Fitting an antibody around an exposed leucine on HPr

A leucine juts from the start of a short helix on the target, a bacterial HPr family phosphocarrier protein, and the starting antibody Fv gathers loops from both its chains around it. The structures and binding changes described here are a computational model's predictions, and none has been observed experimentally.

The target sequence: MEHITESVLIQNKFGLHARAASVFVHTAARFSSEIKIGRNGDNDFVNGKSILGVLCMAVSPGNKIIIRAIGKDARVAMDALIELVNNKFGEEE

The starting antibody: VH: EVQLVQSGAEVKKPGDSLKISCKGSGYSFTKSFIGWVRQKPGKGLEWMGIIFPENSLRRYSPSSLGQVSISVDKSISTAYLQWSSLKASDTAMYYCARVVPPSKTKSNSDIIDYWGQGTLVTVSS VL: QSVLTQPPSVSAAPGQKVTISCSGSNSNIGGVAVSWYQQLPETAPKLLIYEDDGRASGIPDRFSGSKSGTSATLGITGLQTGDEADYYCGTIDIDDAYLVFGTGTKVTVL

A model of the two together, with the target as the first chain:
């Protein structure tokens, strides 16, 4: 069982907002691994498959998020989520 | 057995302060959002705000922002709803609610799976 | 601010079927799963339906949920006097980034 933690910069114009949050959650839900997302350290994590949790973090552009993946497909899940964030959630800006 | 037990009914006057409580048991208190729902007499359910106890991440409804304060004490698994100055229009039943993430890959909405019994707050001259 | 619209009341005789609509938009019902809550007289609400069509533990199968487009529906068959209650739909609006309830529907058994 893999435990993977990565940090990634939020670069899209509006940050981790409604559509970006929804796309993140949808992508995370494709994988069997537990996905956690947070700002600052171990106790600031919420369920990355929870749209409420992701929305409540209200992460602005220029801030890093921490993604934690735990499970059999953790590496594949992490790679997909990092690519999604780096591709600005499919947004033009 | 999951339970949310709220503090008792309150009778107050305009201008009074008030702090009501909701104690969670039977689950990992810090791992689920707790929310507060208001129901004015004869009216529907209205969200006031939510808090994630682990890190105090919170969000208020527009009508509640600046009007109430939501907090937790993790050491006793208790959430609070607090007014610094009550108004007559604050007369309502107040419910706490456990909000949990979806359990299945096709679901993308958090839900309320347990409610407290309610705290009636009456504010009158 | 988003609004989920329900009829104020519905009524039917015992044994009949009622349906309760919940109308929203693409930013809520159209893209986010819907739950239904039952509030019996003078009691706290309880979860009835989750994830659009899943029944909560202990809820009989005469309660059903469905969704089409931006509208959700709660169905109650075999109506009983114990079903007299207020019913609320609920979901998340992703544009408001927050939870929302429907306006509520009172079910009366004639």

Numbering runs sequentially along each chain, with no antibody scheme. Antibody residues are labelled heavy or light. The leucine is target Leu52, which shares its helix with Ile51, Gly53, Leu55 and Cys56, just after the loop residue Ser50. Each mutant is compared with the template, the best design up to that point.

The first mutant changes heavy Pro101 to Thr and light Leu99 to Ile. The proline, in CDR-H3, rests on target Asn47, and the leucine, in CDR-L3, on target Leu52. The pair is predicted to improve binding, and this becomes the template. Ile99 stays on Leu52, while Thr101 lies against target Ser50. Heavy Asp110 gains a hydrogen bond to the target Ile51 backbone, and heavy Asn108 packs on target His26. CDR-H3 may be seated better, though neither change can be credited alone.

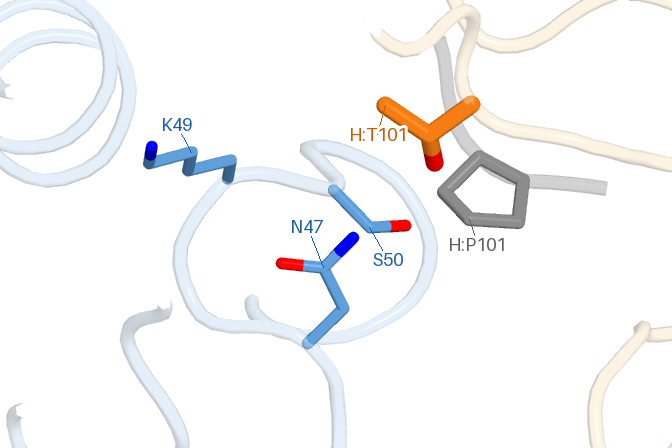
Heavy Pro101 to Thr, with the old side chain gray, the new one orange, and target Asn47, Lys49 and Ser50 blue. Dashes in these pictures mark polar contacts in a single prediction; the text counts only contacts that most of the models share.

Next, light Ile99, which touches target Leu52, changes to Trp. Computed binding is about level, so the template stays. The tryptophan only grazes Leu52. Heavy Asn55 gains a hydrogen bond to the target Phe45 backbone while heavy Asn108 loses hold of His26, and these shifts may cancel.

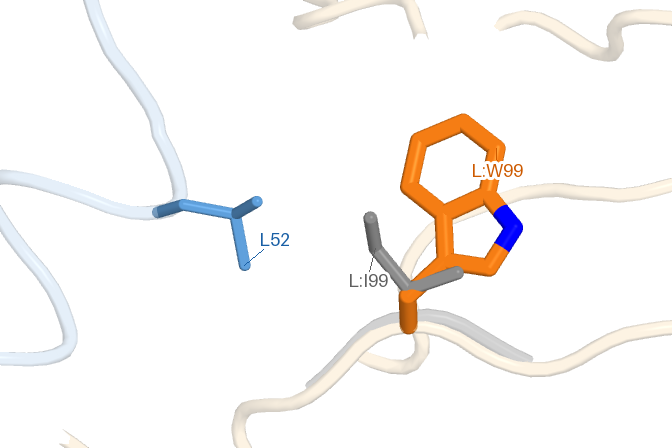
Light Ile99 to Trp, beside target Leu52.

Heavy Leu57 to Asp comes with light Asn26 to Gln. The leucine, in CDR-H2, covers target Cys56 and Met57, and the asparagine has no lasting contact. This mutant is expected to reduce affinity and is dropped. Asp57 forms a salt bridge with target Arg39 but leaves Met57, and Gln26 remains off the interface. An exposed ion pair may be poor payment for lost nonpolar packing.

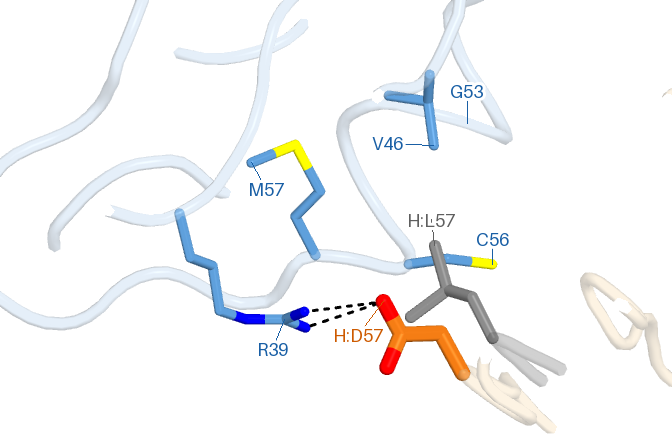
Heavy Leu57 to Asp, with target Arg39, Cys56 and Met57.

Another mutant combines heavy Arg59 to Gln, heavy Asp110 to Asn and light Asp95 to Glu. Arg59 lies on target Cys56, and Asp95 brushes target Ala18. Asp110 hydrogen-bonds to target Ser50 and the backbone of Ile51 and Leu52. Computed binding goes down sharply. Gln59 and Glu95 keep much the same contacts, but Asn110 loses the Ile51 bond and the packing on Ser50. The start of a helix offers free backbone NH groups and a partial positive charge, which probably suit a carboxylate better than an amide, although the other changes may contribute.

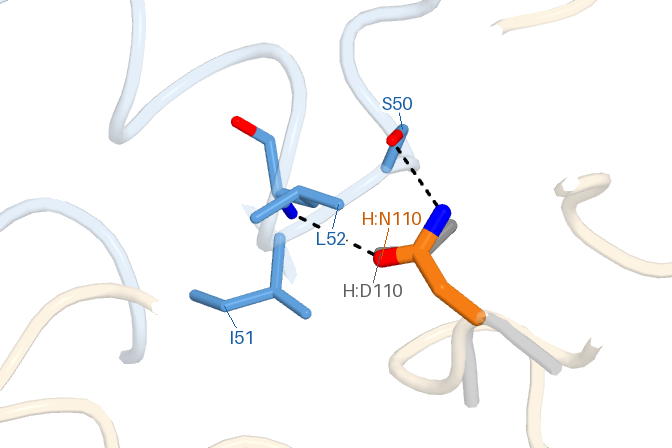
Heavy Asp110 to Asn, with target Ser50, Ile51 and Leu52.

Heavy Phe52 to Tyr, heavy Leu57 to Tyr and light Ile99 to Leu replace residues touching, respectively, target Val46, the Cys56 and Met57 pair, and Leu52. Together they are predicted to impair binding. Tyr52 keeps Val46, but Tyr57 loses Met57, Leu99 hardly reaches Leu52, and heavy Asn108 leaves His26. Thinner packing in several places is a plausible cause.

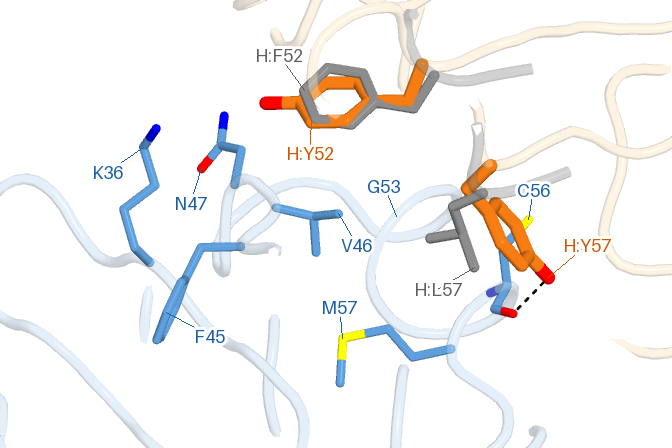
Heavy Leu57 to Tyr and heavy Phe52 to Tyr, near target Val46, Cys56 and Met57.

In CDR-L3, light Ile92 changes to Ser and light Ile94 to Leu. Ile92 sits on target Ile51 and Leu52, while Ile94 spans Ala18, Arg19, Ser22 and Ile51. The mutant is predicted to diminish binding greatly. Ser92 barely reaches Ile51, and Leu94 keeps only Ser22 and Ile51. A small polar residue probably leaves the hydrophobic patch poorly covered, and leucine's different branching may add to the loss.

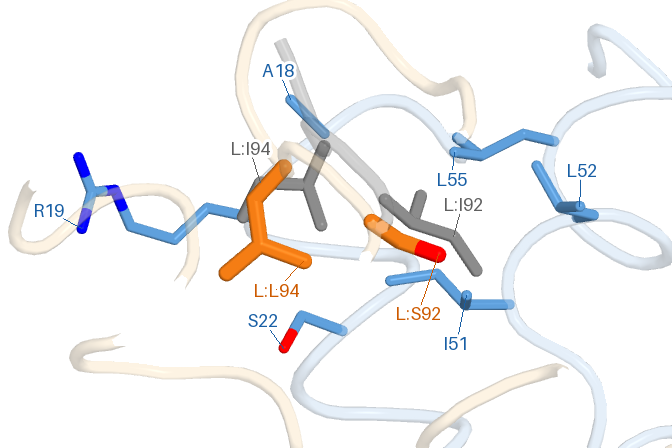
Light Ile94 to Leu and light Ile92 to Ser, with target Ala18, Arg19, Ser22, Ile51 and Leu52.

Heavy Asp110 to Ser is tried with light Ala97 to Tyr and light Ile99 to Phe. The aspartate bonds to the start of the target helix, the alanine touches Leu55, and the isoleucine touches Leu52. Computed binding falls a long way. Tyr97 reaches further, adding target His17 and Ala18, but Phe99 only skims Leu52 and Ser110 makes none of the hydrogen bonds. Serine is likely too short to stand in for aspartate.

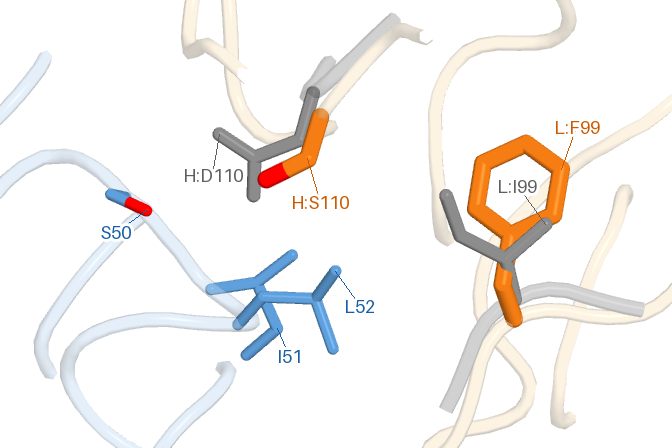
Heavy Asp110 to Ser and light Ile99 to Phe, with target Ser50, Ile51 and Leu52.

Heavy Asn108, hydrogen-bonded to target His26, changes to Ala, while heavy Asp110, at the start of the target helix, changes to Asn. This is expected to reduce affinity. Ala108 trades its hydrogen bond for packing on target Val25 and His26. Asn110 keeps the hydrogen bonds this time, so the missing charge may matter in itself, though the alanine could share the blame.

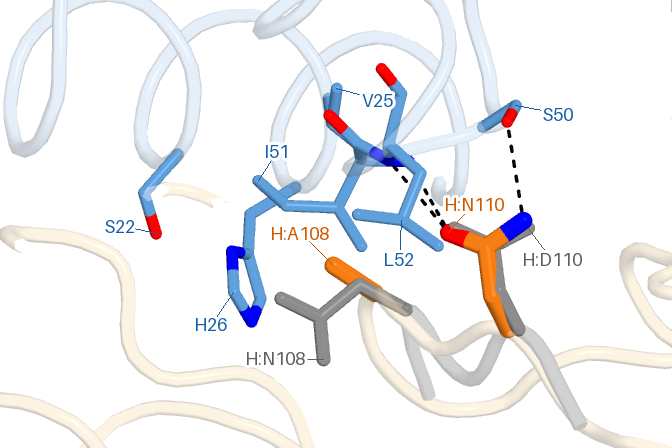
Heavy Asp110 to Asn and heavy Asn108 to Ala, with target Val25, His26, Ser50, Ile51 and Leu52.

Light Asp95, in glancing contact with target Ala18, changes to Asn. Predicted binding hardly moves, and the template is unchanged. The asparagine is just as peripheral, so charge seems to matter little here.

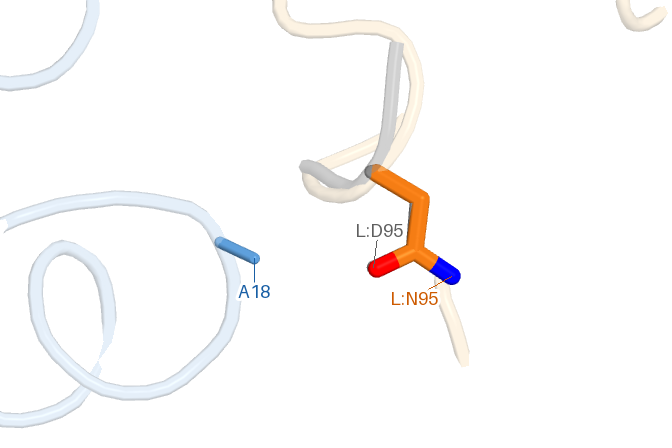
Light Asp95 to Asn, near target Ala18.

Heavy Asp110 to Met replaces the partner of target Ser50 and the helix backbone, with no accompanying change. It is predicted to impair binding severely. Methionine packs on Leu52, as heavy Phe33, Ile50 and Val99 now do, but the hydrogen bonds are gone. This single change is the clearest sign that extra hydrophobic contact does not replace the aspartate's polar grip.

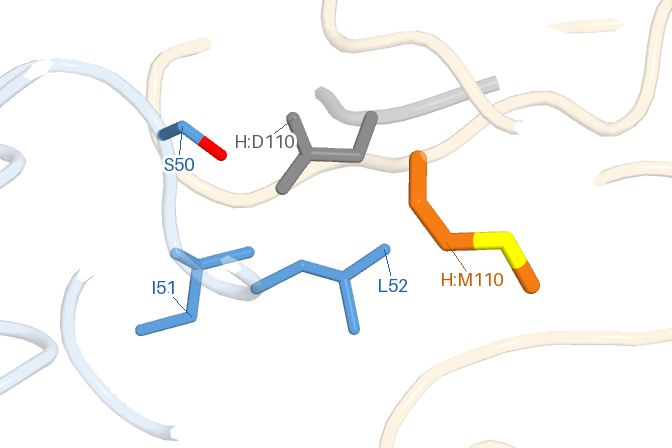
Heavy Asp110 to Met, with target Ser50, Ile51 and Leu52.

Heavy Asn108 to Pro removes the side chain that bonds to and leans on target His26. The change is expected to enhance affinity, and it joins the template. The proline ring packs on target Val25, His26 and Ile51, and heavy Thr101 gains a hydrogen bond to Ser50. Proline probably fits this largely nonpolar spot and may stiffen CDR-H3 in a useful shape.

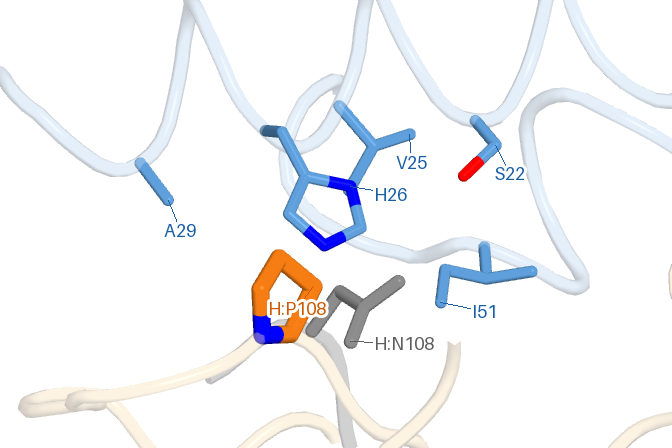
Heavy Asn108 to Pro, with target Val25, His26 and Ile51.

The next mutant carries heavy Arg59 to Leu, heavy Ser109 to Met and light Ile92 to Val. Arg59 touches target Cys56, Ser109 grazes Ile51, and Ile92 covers Ile51 and Leu52. Computed binding goes down steeply. Leu59 stays on Cys56 and Met109 merely brushes target Lys49, while the shorter Val92 loses Ile51. That gap may hurt, but so may losing the arginine.

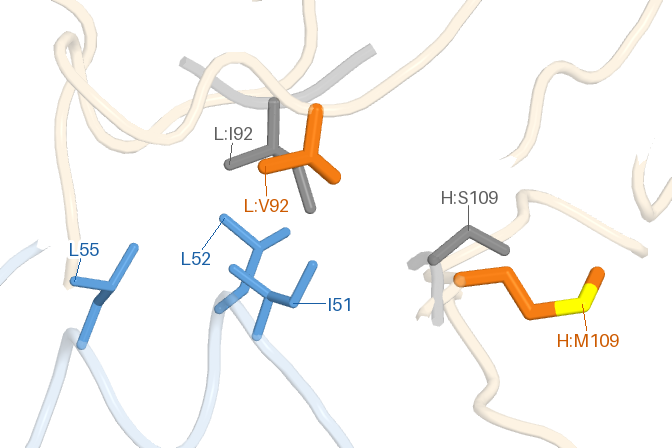
Light Ile92 to Val and heavy Ser109 to Met, with target Ile51, Leu52 and Leu55.

Light Ala97, which rests on target Leu55, changes to Gly. Affinity is expected to stay much the same, and the alanine is kept. Glycine makes only faint contact, but heavy Arg59 shifts from Cys56 to Leu55, perhaps covering for the missing methyl.

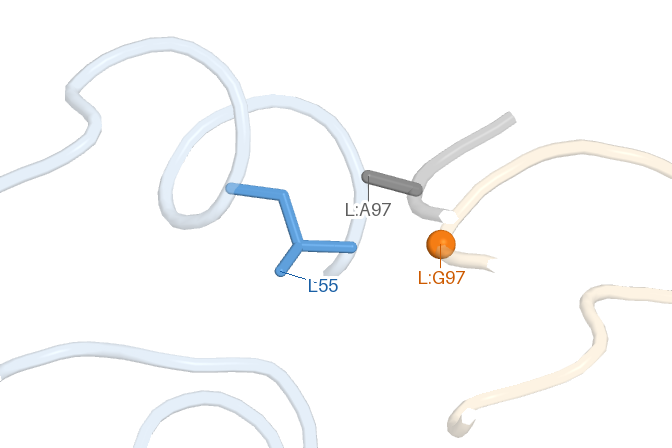
Light Ala97 to Gly, beside target Leu55.

Heavy Phe33 to Leu, heavy Ser107 to Arg and light Ile99 to Trp arrive together. Phe33, in CDR-H1, lies on target Gly53, Ser107 has no stable contact, and Ile99 touches Leu52. The combination is predicted to boost binding and becomes the template. The new side chains explain little, since Leu33 brushes target Ser50, Trp99 grazes Leu52 and Arg107 finds no steady partner. Elsewhere, heavy Phe52 spreads onto Gly53 and Cys56, heavy Asn55 bonds to the Phe45 backbone, and heavy Glu54 no longer sits near the like-charged target Asp44. The smaller Leu33 may let CDR-H2 settle in, but that is untested on its own.

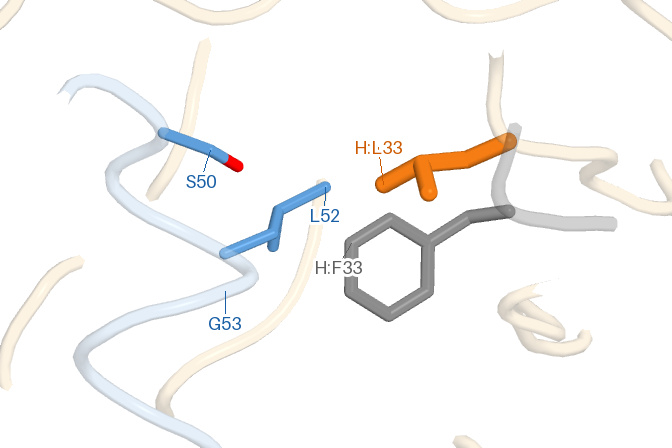
Heavy Phe33 to Leu, with target Ser50, Leu52 and Gly53.

Heavy Phe52 to Trp is combined with light Ile92 to Leu and light Tyr98 to Lys. Phe52 covers target Val46, Gly53 and Cys56, Ile92 covers Ile51 and Leu52, and Tyr98 skims Leu52. The mutant is predicted to diminish binding substantially, despite a new salt bridge from light Asp95 to target Arg19. Leu92 keeps its partners and Lys98 has no steady one. Trp52 moves off the helix to lie on Phe45 and Val46, suggesting that the larger ring fits poorly over Gly53.

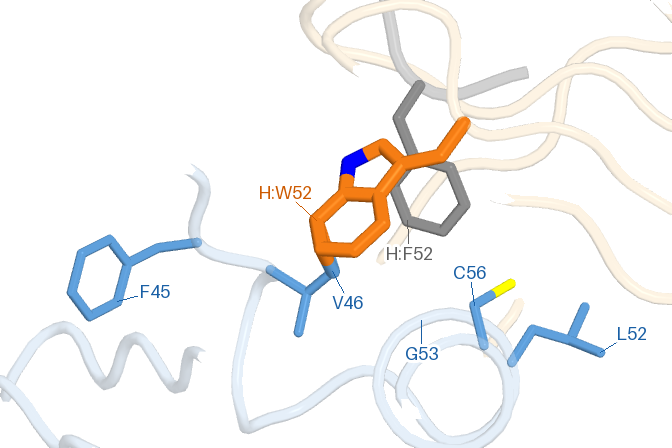
Heavy Phe52 to Trp, with target Phe45, Val46, Gly53 and Cys56.

Light Tyr98, at the fringe of target Leu52, changes to Ile. Computed binding is essentially unchanged, and the tyrosine stays. Isoleucine touches Leu52 just as lightly, so the position seems to contribute little directly.

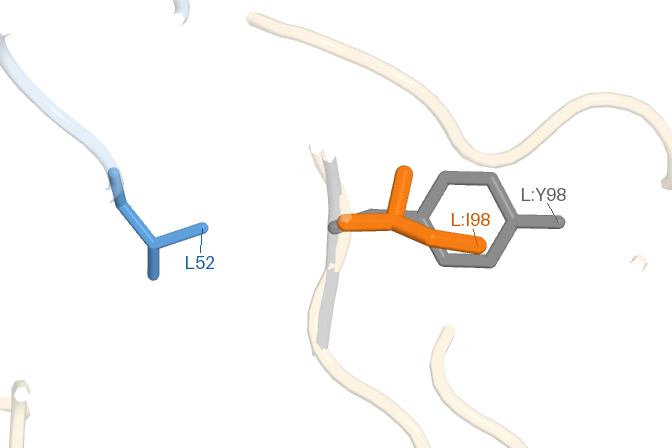
Light Tyr98 to Ile, near target Leu52.

The best design overall carries heavy Leu33, Thr101, Arg107 and Pro108 with light Trp99. It is predicted to bind far better than the start, with a confidently modelled interface.

Its sequence: VH: EVQLVQSGAEVKKPGDSLKISCKGSGYSFTKSLIGWVRQKPGKGLEWMGIIFPENSLRRYSPSSLGQVSISVDKSISTAYLQWSSLKASDTAMYYCARVVTPSKTKRPSDIIDYWGQGTLVTVSS VL: QSVLTQPPSVSAAPGQKVTISCSGSNSNIGGVAVSWYQQLPETAPKLLIYEDDGRASGIPDRFSGSKSGTSATLGITGLQTGDEADYYCGTIDIDDAYWVFGTGTKVTVL

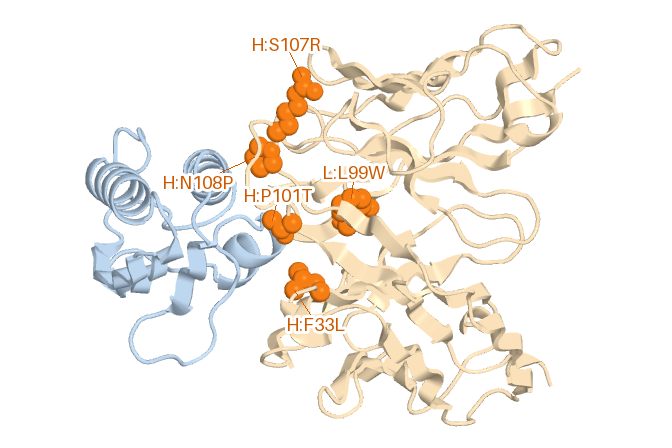
The final complex, with the target pale blue, the antibody pale orange and the side chains that differ from the start as orange spheres.

Above all, the predictions favor an aspartate at heavy 110, meeting target Ser50 and the backbone of Ile51 and Leu52. They also favor a compact proline at heavy 108 against target Val25, His26 and Ala29. Less certainly, because the changes came in groups, they favor isoleucines at light 92 and 94 over target Ile51, Leu52, Ala18 and Ser22, phenylalanine at heavy 52 across Val46, Gly53 and Cys56, and threonine at heavy 101 beside Ser50. Heavy Leu57 and Arg59 are safest left alone, while light 95, 97, 98 and 99 each tolerate at least one substitution. The things to avoid are removing the carboxylate at the start of the helix, shrinking light 92, enlarging heavy 52, and giving up nonpolar packing for a salt bridge at the rim.